The starting design was a 67-residue minibinder that lay with its second and third helices against a patch of helices and loops on a bacterial FMN reductase. All structures and outcomes here were predicted in silico from a model's assessment of the interface, and none was measured.

Target sequence: MKVVCIGGTVTSGSATECALMLAGQAARQAGADVRHFGGDYLGVLPHYRGPGHEAGAGGELVEAVREADGIIIAAPGYHGTVSGLVKNALDYLEDLAGDARPYLDGRAVGLIATAYGDQATMSTMMTLRAITHALRGWPTPLGATVRTFQDLFDTQGACSDARVAAQLTMVGAQVVMGARSLAGAVA

Starting binder: MTEEEKREALIKLLKAAIKYFEKKGDKQSKLIADWFKLILEYIEDDDYIEEDLDGYAEFVKKVVRNR

Co-folded model of the target and the binder:
Amino acid sequence: MKVVCIGGTVTSGSATECALMLAGQAARQAGADVRHFGGDYLGVLPHYRGPGHEAGAGGELVEAVREADGIIIAAPGYHGTVSGLVKNALDYLEDLAGDARPYLDGRAVGLIATAYGDQATMSTMMTLRAITHALRGWPTPLGATVRTFQDLFDTQGACSDARVAAQLTMVGAQVVMGARSLAGAVA
Amino acid sequence: MTEEEKREALIKLLKAAIKYFEKKGDKQSKLIADWFKLILEYIEDDDYIEEDLDGYAEFVKKVVRNR
């Protein structure tokens, strides 16, 4: 069972990436092999230019997603929607258009939205769910909305808010549950 | 179809699919049924977006066709 985590910001140690790592750890504890594509990786991805162009570092992301049974996406809400950094990474999934499971088809997708205010987390989550459906992914019923108005994560990545930690853990667990349910069901 | 009609259709589809996979009773069918129960609860809590209604309906139909 392979799970790919995609998310973060240009800032090292961001709440977005810490949230992603906690959900990824929950997926690992549920028995998944987890591969992490965080802010450092996403920050050096070239702007996606379409199929037929050299993918560079993006090829590693595309191959990992091709083999994945589950995906966890964490994105901050910027200017009313998902950050450009994360959206650019998701645009690379166009390279899977010709696959037997194109884009995210046949994969469970866990979603994490970070933002300062409640409205921004909710609008970002709604956008992430719409993107997931457009990529033919199977979103988990639970998505985690994480407000960043306080310091939620310590220097070791531990979350100080029990409700937020539980939601992130459940997102990771639901991704593995969904991936297991889909195994051989959509081939 | 209106959003409310799509919602009611999806709920009926999920309930039927859950019963179908529970009756089959093998390990994989039980996993599918449990996964669909989580989706059903989510839809009944009215926290969904409209794209969920179409997307999950296609997912359920695809899984049922392949089993």
């Amino acid at each position: 069972m392979k799970v790919v985590c995609i998310g973060g910001t240009v800032t090292s140690g961001s709440a977005t990436e810490c949230a992603l790592m906690l959900a990824g750890q929950a997926a690992r504890q549920a028995g998944a092999d987890v591969r992490h594509f965080g802010g450092d990786y996403l920050g050096v991805l070239p702007h996606y230019r379409g199929p037929g162009h050299e993918a560079g570092a993006g090829g590693e992301l595309v191959e990992a997603v091709r083999e994945a049974d589950g995906i966890i996406i964490a994105a901050p809400g910027y200017h009313g929607t998902v950050s450009g950094l994360v959206k650019n990474a998701l645009d690379y999934l166009e390279d899977l258009a010709g696959d037997a499971r194109p884009y995210l088809d046949g994969r469970a997708v866990g979603l994490i939205a970070t933002a300062y205010g409640d409205q921004a987390t909710m609008s970002t989550m709604m956008t992430l769910r719409a993107i997931t459906h457009a990529l033919r992914g199977w979103p988990t019923p639970l998505g985690a909305t994480v407000r960043t108005f306080q310091d939620l994560f310590d220097t070791q990545g531990a979350c100080s808010d029990a409700r937020v930690a539980a939601q992130l853990t459940m997102v990771g667990a639901q991704v593995v549950m969904g991936a297991r349910s889909l195994a051989g069901a959509v081939a | 179809m209106t959003e409310e009609e799509k919602r009611e259709a999806l709920i009926k589809l999920l309930k039927a699919a859950i019963k179908y996979f529970e009756k089959k009773g093998d390990k994989q069918s039980k996993l599918i049924a449990d996964w669909f129960k989580l989706i059903l609860e989510y839809i009944e809590d009215d926290d969904y977006i409209e794209e969920d209604l179409d997307g999950y309906a296609e997912f359920v139909k695809k899984v049922v066709r392949n089993r």

On binder helix 2, W35 and L38 covered a mostly nonpolar surface around target P141 and M177, while Y42 reached target R129. Helix 3 followed the target loop from G137 to P139. Each design below was made from the best one so far, called the reference, and compared with it.

F59K, on helix 3, ranked higher than the start. The phenylalanine had rested against target G137 and W138. Lysine kept that packing and added hydrogen bonds to target H133 and the G137 backbone, suggesting that this spot suits a long side chain ending in a donor. Binder E51 also took over from D52 the polar contacts with target R129 and H133. This design became the reference.

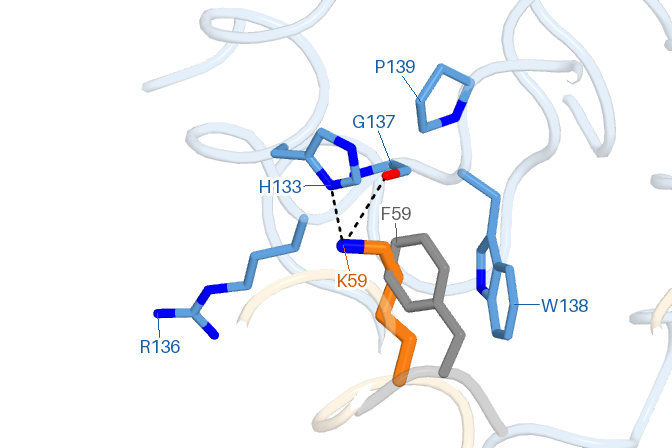
F59K beside target H133, G137 and W138, with the old side chain gray, the new one orange and target residues blue. Here and below, any dashes link polar atoms that lie close in one sampled model; some don't hold up in repeat predictions, and the text doesn't count them.

W35I was strongly disfavored by the calculation. The tryptophan had spanned a broad surface including target W138, P141, M177, G178 and L182, and the mutant could not be placed reliably. Isoleucine is hydrophobic too, but probably too small to replace the flat indole ring.

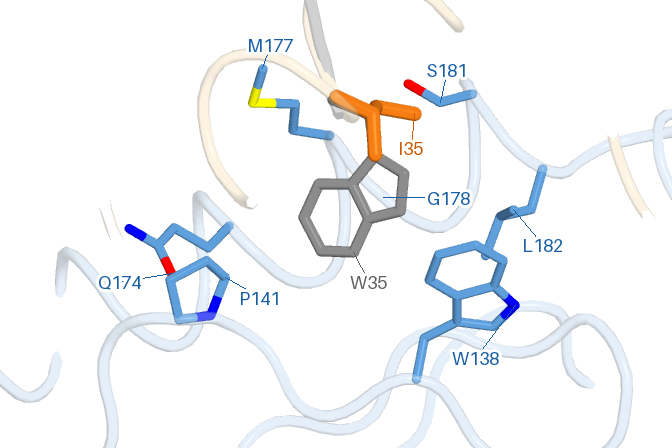
W35I overlaid on the reference pose, near target W138, P141 and M177.

With V63A, predicted binding was weaker. Valine on helix 3 had leaned on target W138, whereas alanine made no lasting contact, so lost nonpolar packing is the likely cost. Binder E50 also replaced E51 at target R129 and H133.

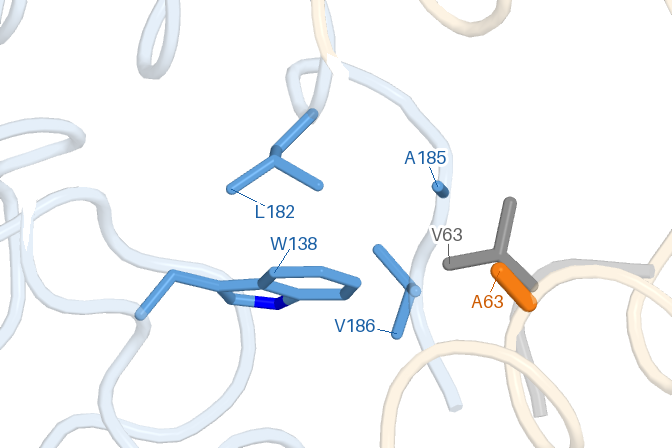
V63A near target W138, L182 and A185.

Y42Q with R67L ranked far lower. Y42 had hydrogen-bonded to target R129 and packed against it and P141, while the binder's terminal R67 had no regular partner. No dependable binding mode emerged. Losing the ring is a plausible cause, but this design cannot separate the mutations.

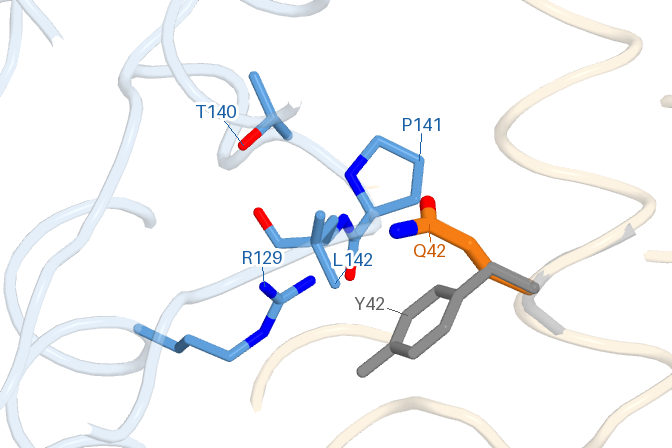
Y42Q overlaid on the reference pose, near target R129 and P141.

Y42E alone made predicted binding much weaker, leaving no convincing complex. Glutamate could in principle pair with target R129, but charge apparently could not replace the ring's packing against that arginine and P141.

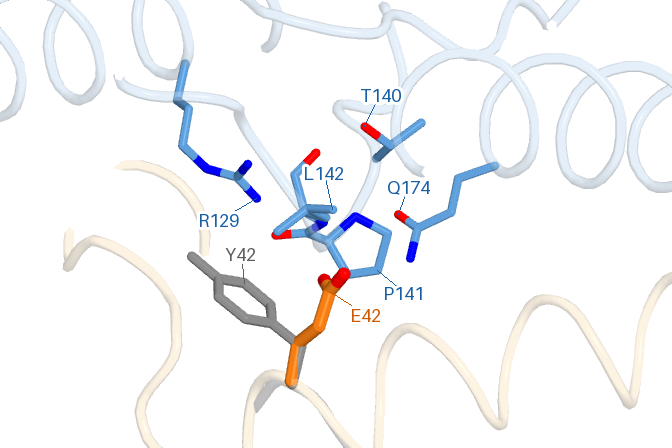
Y42E superimposed on the reference pose, with target R129, P141 and Q174.

E41K with K59R left the ranking essentially unchanged. Binder position 41, on helix 2, engaged the target with neither charge. Arginine at 59 reproduced lysine's hydrogen bonds and added packing against target R136, while binder Y56 lost its bond to target R129. Either basic residue seemed acceptable, and the reference kept K59.

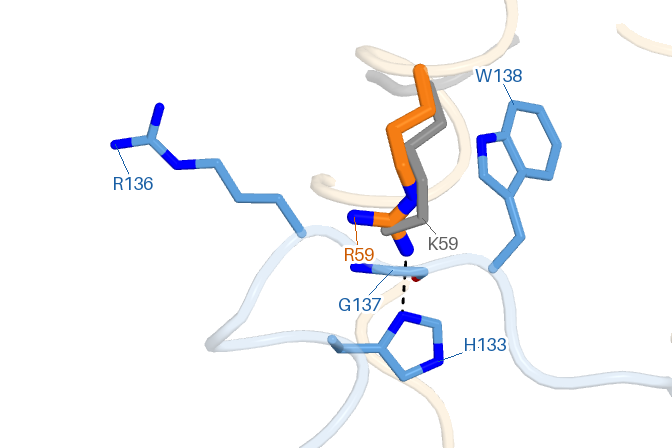
K59R beside target H133, R136, G137 and W138.

The calculation heavily disfavored Y42I with R67F. Isoleucine retained contact with target P141 but gave up R129, and F67 found new packing against target G184 and A185. A short, branched side chain may not bridge the site as tyrosine does, though either mutation could have contributed.

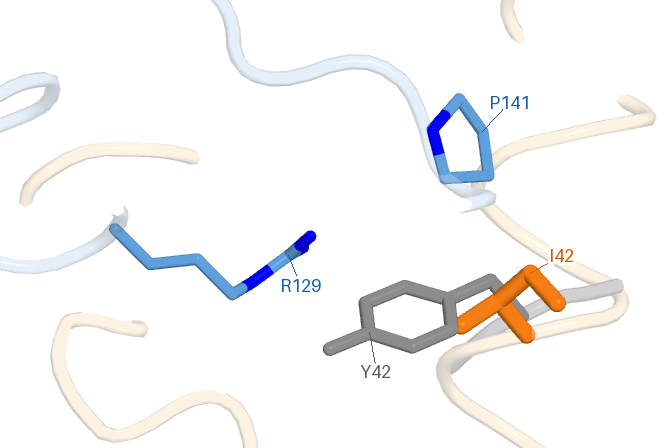
Y42I beside target R129 and P141.

Y56N with N66I, both on helix 3, ranked far below the reference. Y56 had nestled against target H133, W138 and P139, hydrogen-bonding to R129 and the P139 backbone. N66 had only grazed the target's C-terminus. The mutant had no trustworthy placement, and losing the more extensive contacts at 56 is the likelier explanation.

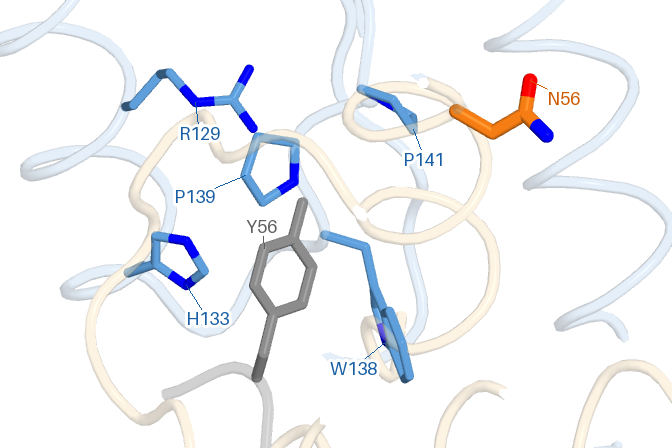
Y56N overlaid on the reference pose, among target R129, H133, W138 and P139.

Y56L with K62Y came out about level, so the reference stayed. Leucine touched only target W138, and Y62 gave up the lysine's salt bridge to target D105. Meanwhile binder Y42 moved to target L142 and Q174, and binder Y48 picked up target R129. That rearrangement may have offset the losses.

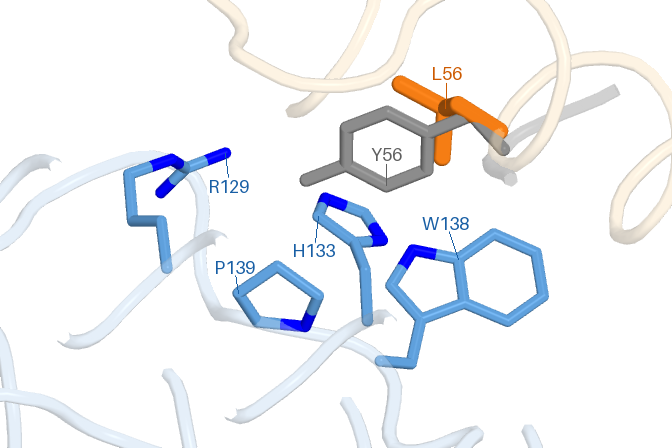
Y56L among target R129, H133, W138 and P139.

For W35N with I49Y, predicted binding was far weaker, and the binder found no reliable seat. I49, in the loop between the contacting helices, had touched target M122 and M126. Tyrosine may have fitted poorly there, but given W35I, putting a small polar residue at 35 could explain much of the drop.

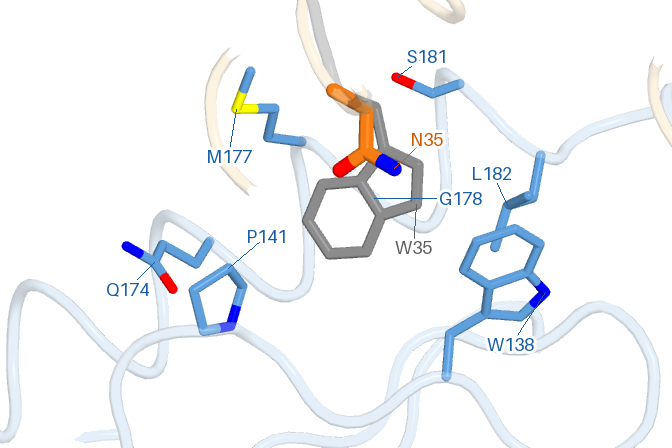
W35N superimposed on the reference pose, with target W138, P141 and M177.

I39L with K62E was also strongly disfavored, with no credible arrangement of the complex. I39 on helix 2 had packed against target W138, and leucine branches differently. K62E put a negative charge where lysine had paired with target D105. Altered shape, repulsion or both could be responsible.

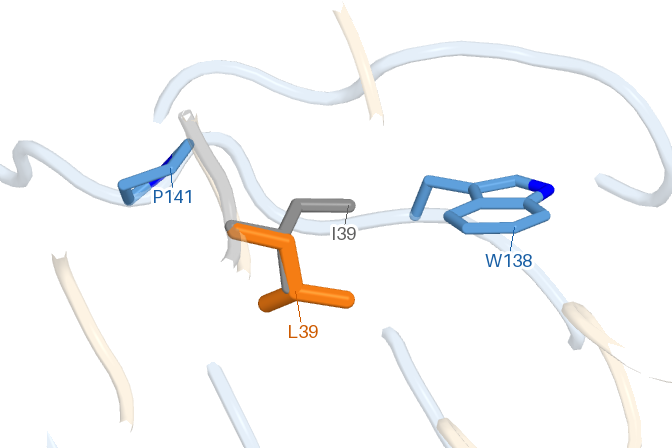
I39L overlaid on the reference pose, near target W138 and P141.

D34F with Y42L ranked much lower and could not be positioned with confidence. D34 on helix 2 had only brushed target M177. Leucine at 42 lacks both ring and hydroxyl, and the result fit the earlier replacements there, although an effect of F34 cannot be excluded.

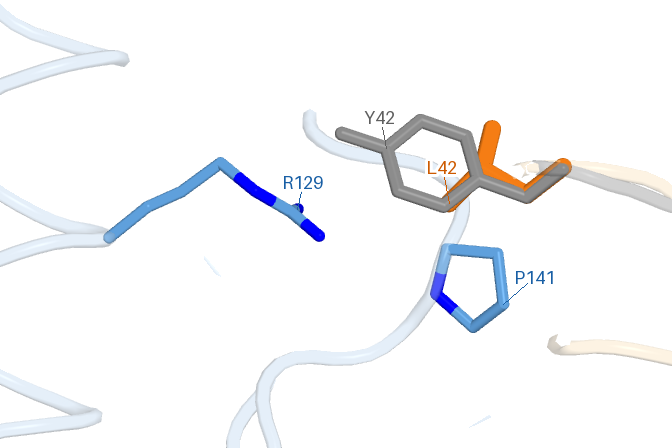
Y42L superimposed on the reference pose, with target R129 and P141.

R67M by itself was sharply disfavored. Arginine had held no stable target contact, and methionine merely skimmed target S181, yet the whole binder shifted. Binder Q28 lost its hydrogen bonds to the backbone of target R180 and S181, and binder L31 lost its bond to S181. The local contacts do not explain the shift, but it warns against blaming position 42 alone in the pairs that also changed R67.

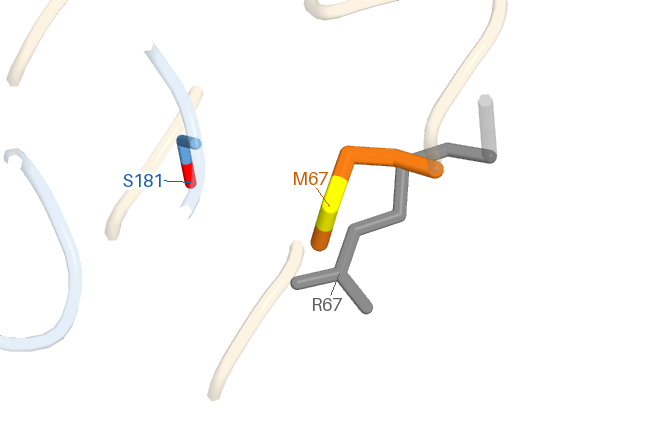
R67M near target S181, with the old binder overlaid on the new pose.

Y42D gave much weaker predicted binding and no well-defined complex. Aspartate offers glutamate's charge with less reach, again suggesting that an acid cannot stand in for the ring against target R129 and P141.

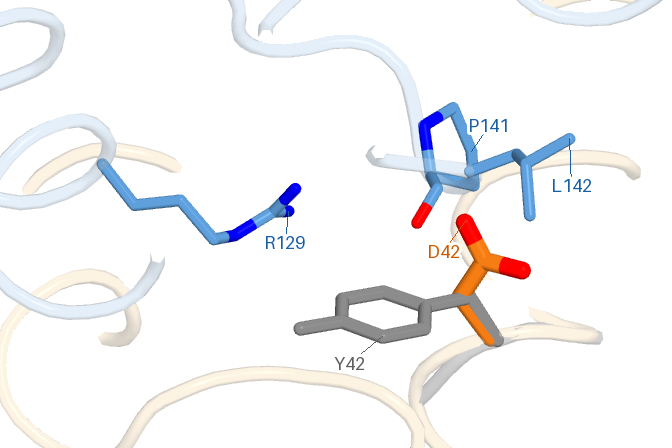
Y42D overlaid on the reference pose, near target R129, P141 and L142.

D34E with L38A was favored by the calculation and became the reference. E34, like aspartate, only brushed target M177, while alanine gave up most of leucine's packing against target P141, Q174 and M177. Binder D52 reclaimed target R129 and H133 from E51, and binder Y42 lost its hydrogen bond to R129. These contacts do not clearly explain the gain, and neither mutation was tested alone.

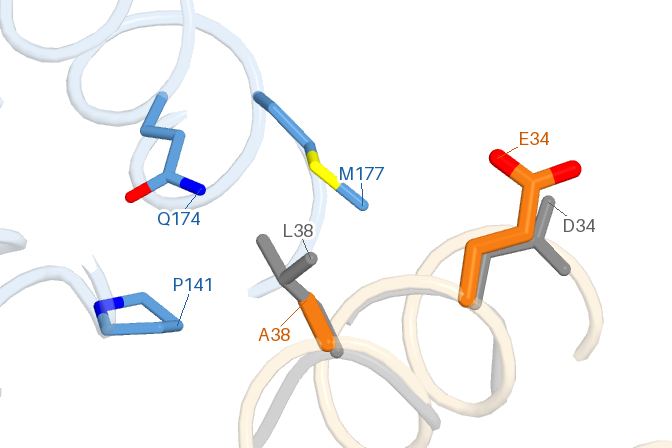
L38A and D34E near target P141, Q174 and M177.

A38L with D46G ranked higher still, and both were carried forward. The restored leucine packed against target P141 and Q174, binder Y42 regained its bond to target R129, and binder I49 reached target A130. Position 46 stayed clear of the target, though glycine may have eased the binder loop's turn. The gain could reflect packing, the loop or both.

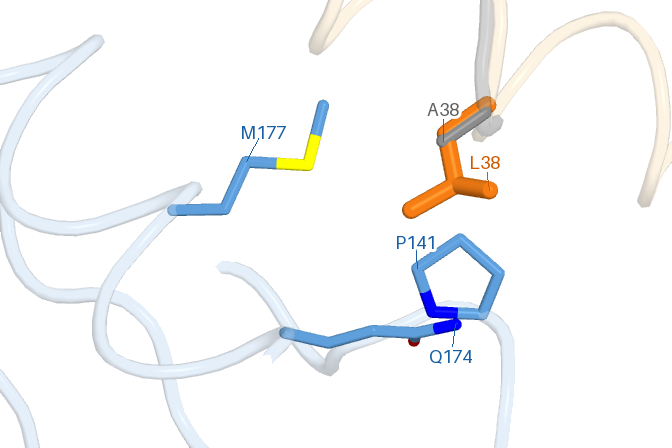
A38L near target P141, Q174 and M177.

G55F, on helix 3, ranked far lower. Glycine had scarcely met target H133, whereas phenylalanine pressed against H133, G137 and P139. Despite some new contacts elsewhere, binder Y42 lost its packing against target R129, and binder I49 left target A130. The added bulk probably disturbed how the helices sat.

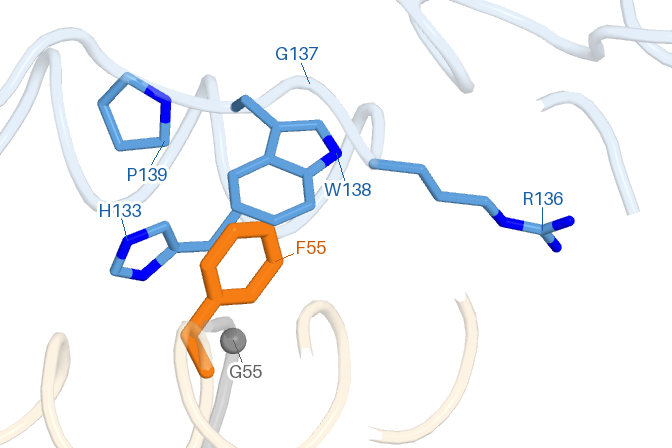
G55F beside target H133, G137 and P139.

Predicted binding was much weaker for G55A with Y56F. Alanine made no sustained contact, and phenylalanine kept only target W138, losing both of tyrosine's hydrogen bonds. Binder Y42 also left target R129. The Y56L design had absorbed similar losses, so the missing hydroxyl is unlikely to be the whole story, and replacing glycine may have mattered.

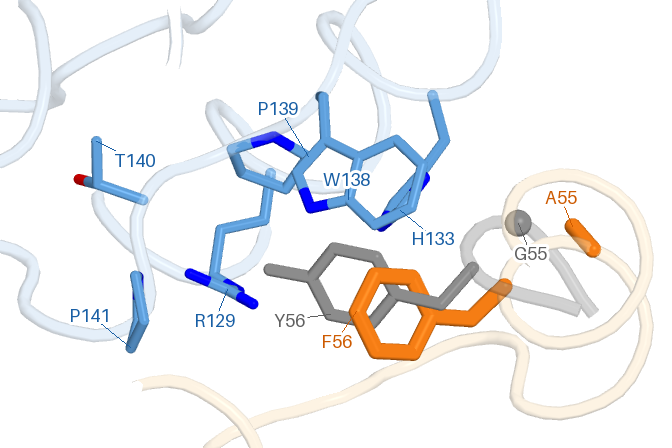
Y56F and G55A near target R129, H133, W138 and P139.

The best design overall carried D34E, D46G and F59K, with L38 restored. It ranked far above the start and had a confidently predicted interface.

Final binder: MTEEEKREALIKLLKAAIKYFEKKGDKQSKLIAEWFKLILEYIEDGDYIEEDLDGYAEKVKKVVRNR

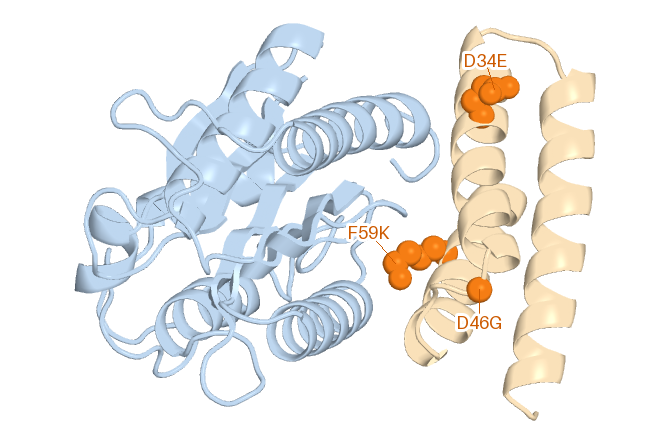
The final complex, with the target pale blue, the binder pale orange and side chains that differ from the start as orange spheres.

For this target, the predictions favor a binder whose helix 2 presents tryptophan at 35 to the nonpolar surface around target P141 and M177, and tyrosine at 42 to target R129 and P141. Leucine fits between them at 38, although a design with alanine also did well. On helix 3, they favor a long basic residue at 59 for target H133 and the G137 backbone, and valine over alanine at 63 for target W138. Binder Y56 and K62 make useful-looking polar contacts, but leucine and tyrosine were tolerated there as a pair.

The calculations argue against shrinking W35, replacing Y42 with acidic or aliphatic residues, and adding bulk at G55. On less direct evidence, they also discourage asparagine at 56 and an acid facing target D105. Binder R67 is best kept too, even though no contact accounts for its importance.